Interviewer: This site on Regulator of sigma D, from Pectobacterium carotovorum subsp. carotovorum, mixes hydrophobic side chains with acids and amides. A binder has to cover the greasy parts without stranding polar groups away from water.

The target sequence is: MLNQLQSLTEYVGGNNALIDQWLQARKQLLVAYYHLVGIKPNKEALSLLDEEALDNFCQNLVDYLSTGHFHLYEKMLHEAATHSEQLLALSTQLDFALQSNTQQIMTFYDNHLATAIDHDNCLEFQQALSSVGETLEERFTLEDNMIRLVYDN

The starting 73-residue minibinder is: NRMEFFKRLLKRLARILDRLIKKYSSDLKGQAQAVVNEITDILENNIPITDEEIMSLAQQAMAYIKAIKEAAQ

Predicted structure:
């Protein structure tokens, strides 16, 4: 994932500050994700450290989603509009796909991550984390496509 | 619809900011709490809000989250 964004930074060149901020946010989210999935659940339930790791991941997740929808995607849509109606229409389709991706993530978040961990259902929790990871992979592809569409025109 | 999508995300963003206010001691606590309170009031009482107002509140919340985290380092 980081390699794809890093390659895109080299490609678009003139937006290094924006892409660097995006890369840093993605890195922070992934670090939090892999730290959380690396914690092995046990019979005595997750420790206080495990709850802290979950809280940190959820914080980074919501921050990443919010920065996208409330800042970065809006900026890219405005940029697309300066080029053509056709580019704006294509960028809007990607934005819609990103909204659908976020709704999927928020469903996992609300059902499994936003409340106290059910210590009797560690398998269900691990499966939810795996699903979030897959959904994030899809999201990063959509984001990279939108970056290329808007800035490699 | 798009407005309800943004309201759902704004609600979760406000919850994150609220948790950070409680977790860390910060000079920004009063100002950040005011943003949390405004978002909560709007969403719980179905106060009419524009897309632009949602974006402004979200950007304020994100700015306070960043500032509190940086101050905690």
């Amino acid at each position: 994932m980081l390699n794809q964004l890093q390659s895109l930074t080299e490609y678009v060149g003139g937006n290094n500050a924006l892409i660097d901020q995006w890369l840093q946010a993605r890195k922070q989210l992934l670090v939090a994700y892999y730290h959380l999935v690396g914690i092995k659940p046990n019979k005595e339930a997750l420790s206080l450290l495990d709850e802290e790791a979950l809280d940190n991941f959820c914080q980074n997740l919501v921050d990443y989603l919010s920065t996208g929808h409330f800042h970065l995607y809006e900026k890219m849509l405005h940029e697309a509009a300066t080029h053509s109606e056709q580019l704006l229409a294509l960028s809007t389709q990607l934005d819609f796909a990103l909204q659908s991706n976020t709704q999927q993530i928020m469903t996992f978040y609300d059902n499994h991550l936003a409340t106290a961990i059910d210590h009797d259902n560690c398998l269900e929790f691990q499966q939810a984390l795996s699903s979030v990871g897959e959904t994030l992979e899809e999201r990063f592809t959509l984001e990279d496509n939108m970056i290329r569409l808007v800035y490699d025109n | 619809n798009r407005m309800e999508f943004f309201k759902r995300l704004l609600k979760r963003l406000a919850r994150i900011l609220d948790r950070l206010i409680k977790k860390y001691s910060s000079d920004l606590k009063g100002q950040a709490q005011a943003v949390v309170n405004e978002i909560t009031d709007i969403l719980e009482n179905n106060i009419p809000i524009t897309d632009e107002e949602i974006m402004s509140l979200a950007q304020q919340a994100m700015a306070y989250i960043k500032a509190i985290k940086e101050a905690a380092q």

How do they meet?

Designer: The structures are modeled, so every effect on binding is a prediction, not a measurement. Binder helices 1 and 3 surround target F70, while arginines along helix 1 pair with target D55, E74 and D110. Each variant mutates the parent, meaning the best binder so far.

Interviewer: Is F6L with L9I and M55I an upgrade over the start?

Designer: No, it's a large predicted downgrade. All three positions still touch target F70, but binder residue 9 trades target L65 for S66, and binder F5 loses target M106. The side chains remain hydrophobic, which suggests that shape matters here.

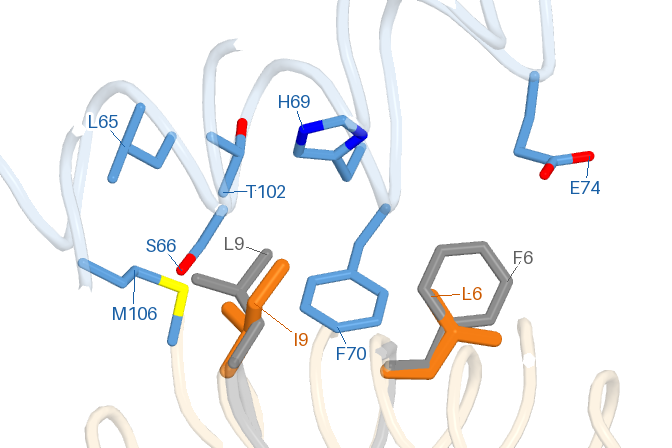
Binder L9I and F6L, with old side chains gray and new ones orange, near target L65, S66, H69 and F70 in blue. The close-ups each come from a single predicted structure, whose polar contacts are dashed; the description keeps to bonds found in a majority of the models.

Interviewer: Say what F5N with F6W does to the interaction.

Designer: It tightens the modeled interaction, and this becomes the parent. On helix 1, N5 gives up target H69 and M106 but hydrogen-bonds to target Q99, while the larger W6 ring spans target H69 and F70. Either mutation, or both, could be responsible.

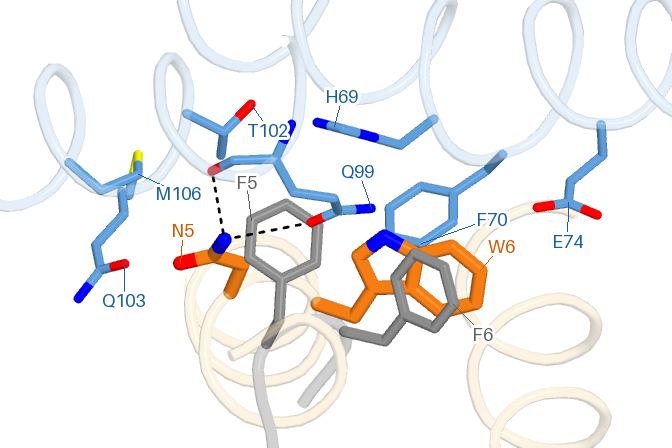
Binder F5N and F6W with target H69, F70, Q99 and M106.

Interviewer: If the binder carried N5V and A58G, would binding get stronger?

Designer: No, predicted binding stays about the same, so the parent stays. Binder V5 replaces hydrogen bonds to target Q99 with packing and reaches target H69, while G58 on helix 3 only grazes target F70. Binder R2 and R8 gain hydrogen bonds, perhaps offsetting the losses.

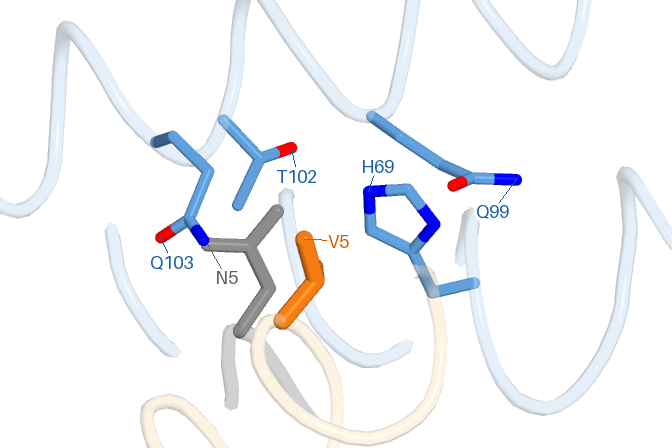
Binder N5V with target H69, Q99, T102 and Q103.

Interviewer: Does L9E with K66S impair binding?

Designer: Yes, predicted binding is severely impaired. Binder L9 sits among target L65, H69, F70 and M106, whereas binder K66 has no stable contact. Burying a carboxylate in leucine's place is a plausible cause, but the mutations come together and the variant's placement is too uncertain to interpret.

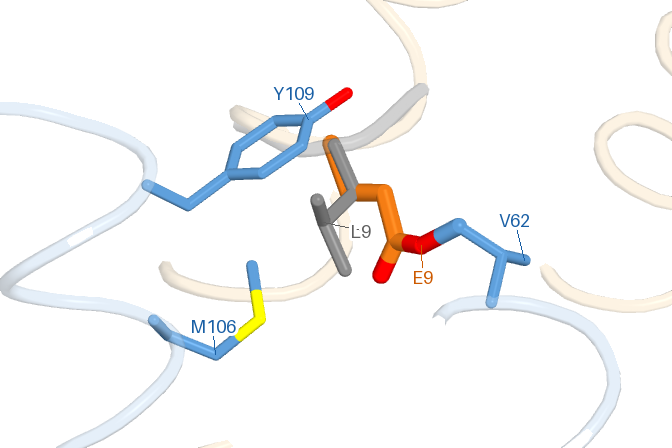
Binder L9E, with the old binder laid onto the new pose, and target V62, M106 and Y109.

Interviewer: Would R8L with R12H likely compromise the hold on the target?

Designer: Yes, a weaker hold is expected. Both helix 1 arginines form salt bridges with target D110. Their replacements keep contact with target M106, V62 and Y109 but lose those bridges, so packing alone seems a poor substitute for charge pairing.

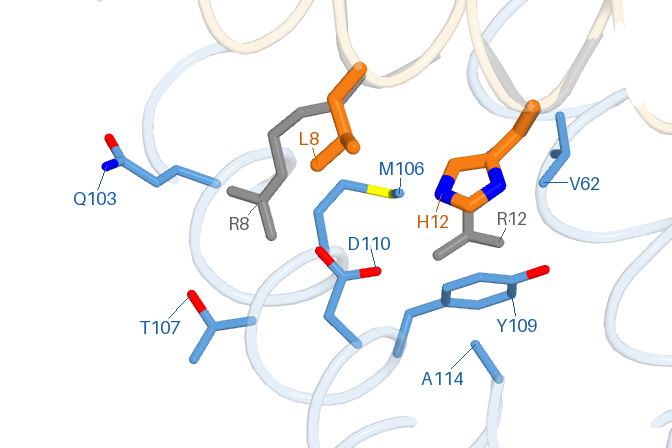
Binder R8L and R12H with target V62, M106, Y109 and D110.

Interviewer: Is A58G with M62Q an upgrade over the parent?

Designer: Yes, it's a predicted upgrade, and both carry forward. On helix 3, M62 rests against target S66, T67, F70 and H71. Glutamine has similar reach, but its amide hydrogen-bonds to target D63, T67 and H71, which may suit this polar patch better. Binder G58 draws back from target F70, and its share isn't isolated.

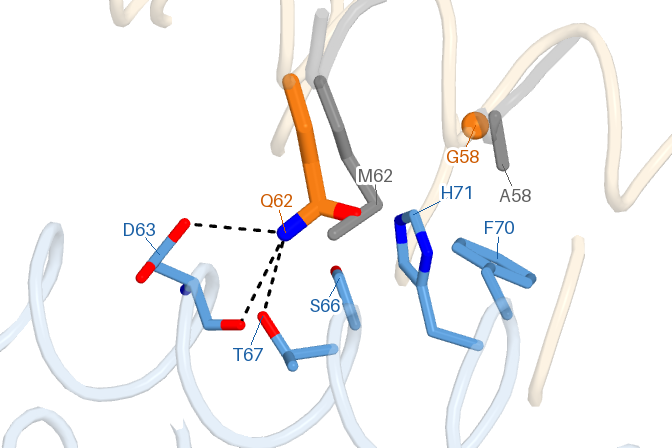
Binder M62Q and A58G with target D63, S66, T67, F70 and H71.

Interviewer: What do M55V and G58A do to the interaction?

Designer: Nothing notable; the modeled interaction holds and the parent stays. Binder A58 and I54 settle against target F70, but binder V55 and R2 lose target E74, and binder L9 and L13 shed some packing. These changes may cancel.

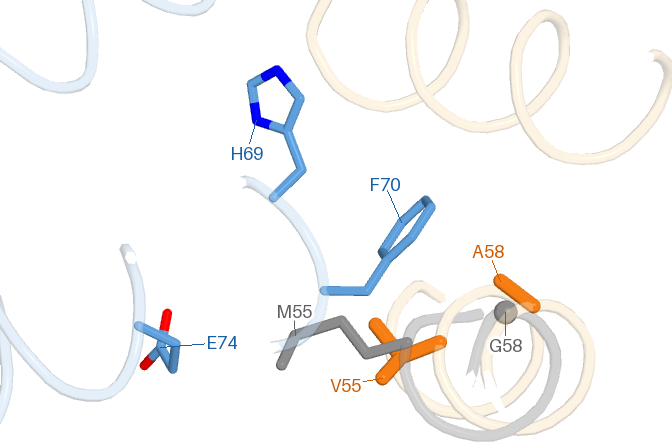
Binder M55V and G58A with target H69, F70 and E74.

Interviewer: With W6Y and I16N, would binding get stronger?

Designer: No, it's predicted to stay about the same, and the variant is set aside. Binder Y6 still covers target H69 and F70 and adds a hydrogen bond to target Q99. Further along helix 1, N16 only brushes target Q59 and V62, where isoleucine makes closer contact.

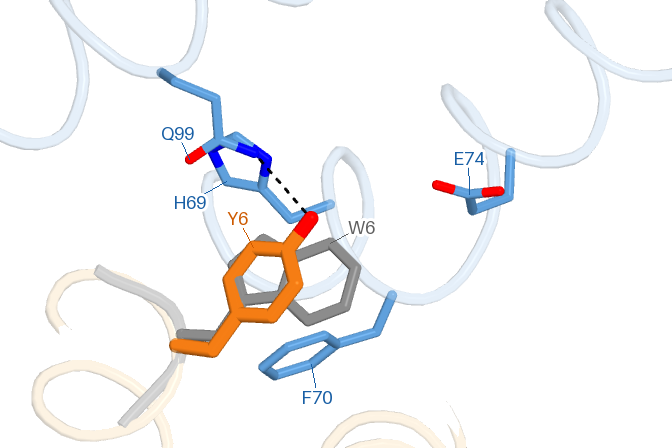
Binder W6Y with target H69, F70, E74 and Q99.

Interviewer: Do N5V, W6Y and I54A together impair binding?

Designer: No, they slightly improve predicted binding, making a new parent. Binder V5 trades its hydrogen bonds for packing against target H69 and Q99, Y6 preserves the ring contacts, and binder R8 gains hydrogen bonds to target Q103. Binder residue 54 hardly reaches target F70 either way. The contacts don't explain why this combination edges ahead.

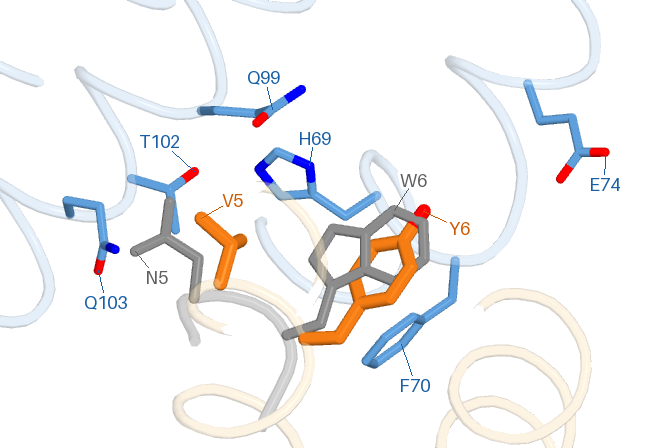
Binder N5V and W6Y with target H69, F70, Q99 and Q103.

Interviewer: Would R2H, V5G and M55Q likely compromise the hold?

Designer: Yes, the predicted loss is large. Binder H2 lacks the salt bridge that R2 now makes with target D95, and G5 gives up valine's packing. Binder Q55 hydrogen-bonds to target E74 and the H69 backbone, but binder R8 loses hydrogen bonds. Glycine may also destabilize helix 1, though no single mutation can be blamed.

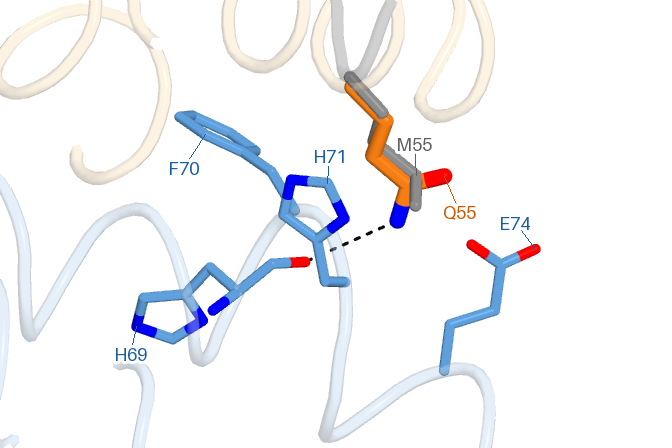
Binder M55Q with target H69, F70, H71 and E74.

Interviewer: Is D41E with Q59R an upgrade?

Designer: No, it's a sideways move in the predictions, and neither is kept. Binder residue 41, on helix 2, has no lasting target contact. Binder R59 keeps glutamine's hydrogen bond to the target F70 backbone and adds packing against target F70 and H71, while binder R8, R12 and M55 lose contacts.

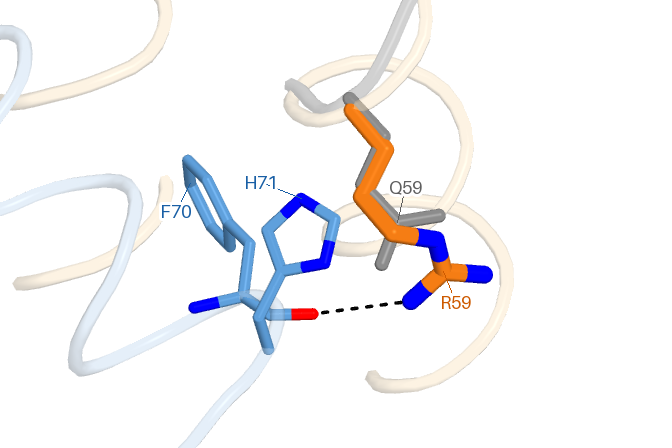
Binder Q59R with target F70 and H71.

Interviewer: Say what Y6K with G58L does to the interaction.

Designer: It loosens the modeled interaction. Binder K6 gains a salt bridge with target E74 but leaves target H69, and the bridge from binder R2 to target D95 disappears. Binder L58 meets target F70 as binder L13 loses it. Removing the ring or crowding this patch may outweigh the new charge pair.

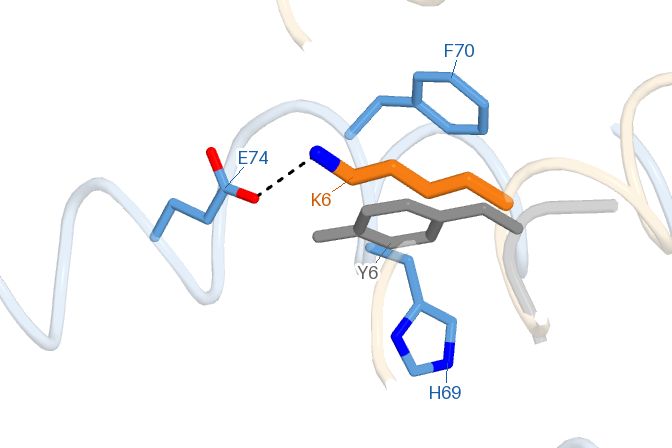
Binder Y6K with target H69, F70 and E74.

Interviewer: If the binder carried R8M and K69T, would binding get stronger?

Designer: No, it's predicted to weaken instead. Binder R8 bridges to target D110 and hydrogen-bonds to target Q103, T107 and the M106 backbone. Methionine still lies against that helix but cannot replace the guanidinium's polar bonds. The hydrogen bond from binder K69, on helix 3, to target Q59 also goes, so both losses may count.

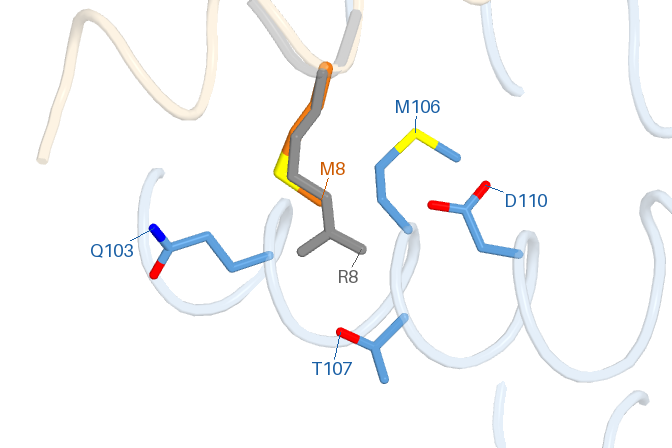
Binder R8M with target Q103, M106, T107 and D110.

Interviewer: Do R2T, V5L and L10F impair binding?

Designer: Yes, predicted binding is slightly impaired. Binder T2 hydrogen-bonds to target Q99 but loses the bridge to target D95. Binder L5 and F10 add bulk without finding new partners, and binder L13 slips off target F70. Either lost charge or altered fit could explain it.

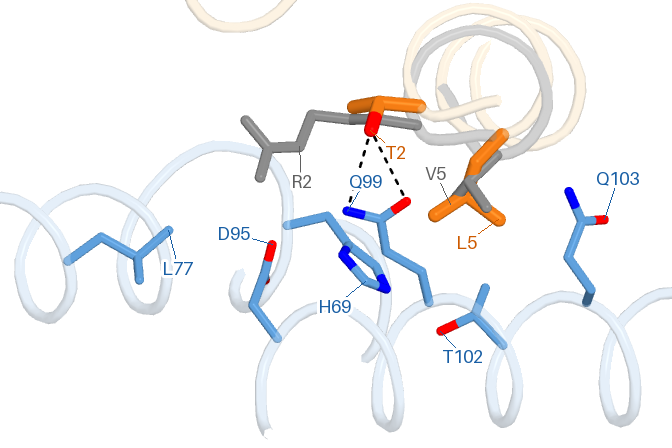
Binder V5L and R2T with target H69, D95, Q99 and Q103.

Interviewer: Would N1T with E4S likely compromise the hold?

Designer: Unlikely; the computed hold stays about the same, and the parent remains. Binder residue 1, in the terminal loop, skims target Q99 and Q103 either way. Binder S4 adds a hydrogen bond to target Q103, perhaps worth little at an edge where water competes.

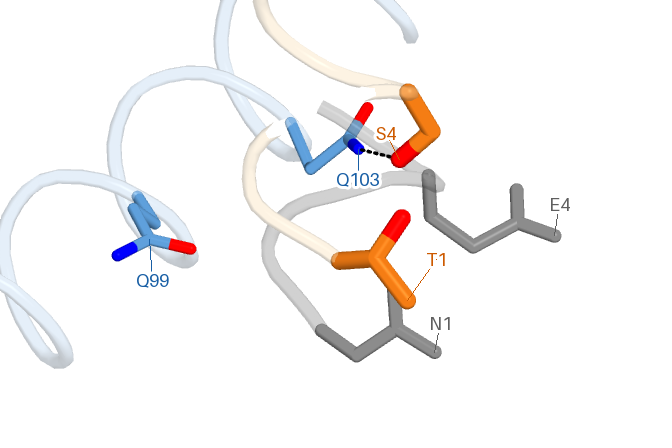
Binder N1T and E4S with target Q99 and Q103.

Interviewer: Is R2S with R8M and K69Y an upgrade?

Designer: No, it's a predicted downgrade. Binder S2 hydrogen-bonds to target Q99 but loses target D95, binder M8 again lacks arginine's polar network, and binder Y69 lets go of target Q59. The bridge from binder R19 to target D55 also breaks. Lost charge pairing is a reasonable inference.

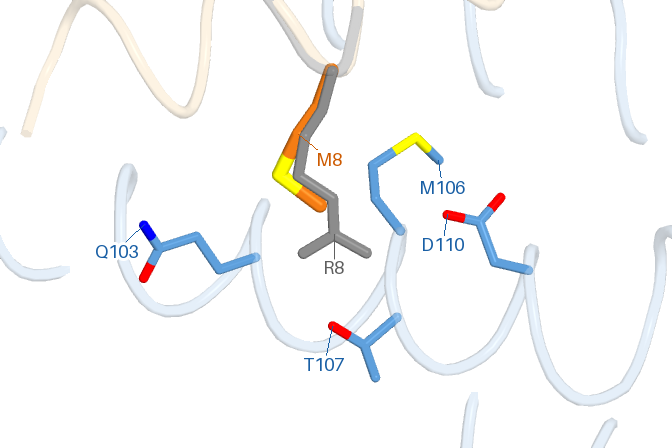
Binder R8M with target Q103, M106, T107 and D110.

Interviewer: Which design is best overall?

Designer: The one carrying F5V, F6Y, I54A, A58G and M62Q relative to the start. Its predicted binding is far better, and its interface is modeled with confidence.

Its sequence is: NRMEVYKRLLKRLARILDRLIKKYSSDLKGQAQAVVNEITDILENNIPITDEEAMSLGQQAQAYIKAIKEAAQ

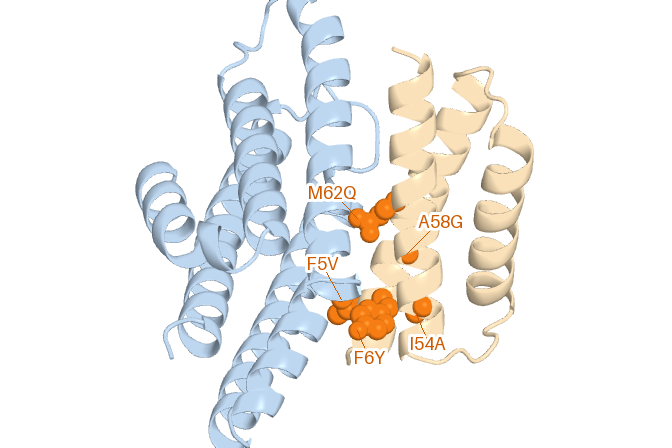
The whole final complex, with the target pale blue, the binder pale orange and side chains that differ from the start as orange spheres.

Interviewer: What does this target want from a binder?

Designer: The predictions favor a fitted hydrophobic center around target H69 and F70: an aromatic at binder position 6 and leucine at 9, supported by binder L10, L13 and M55. Binder position 5 accepts valine for packing or asparagine for hydrogen bonding, and position 58 accepts glycine or alanine.

Around that center, they favor long polar side chains. Binder Q62 meets target D63 and T67, binder R8 and R12 pair with target D110, and binder R2 and R19 reach target D95 and D55.

They disfavor variants that strip the arginines facing target D110, or that put glutamate at binder position 9, glycine at 5, or leucine or lysine at 6. Each of those mutations comes with others, so these are inferences from combinations. An added hydrogen bond or salt bridge is best judged alongside the contacts it displaces.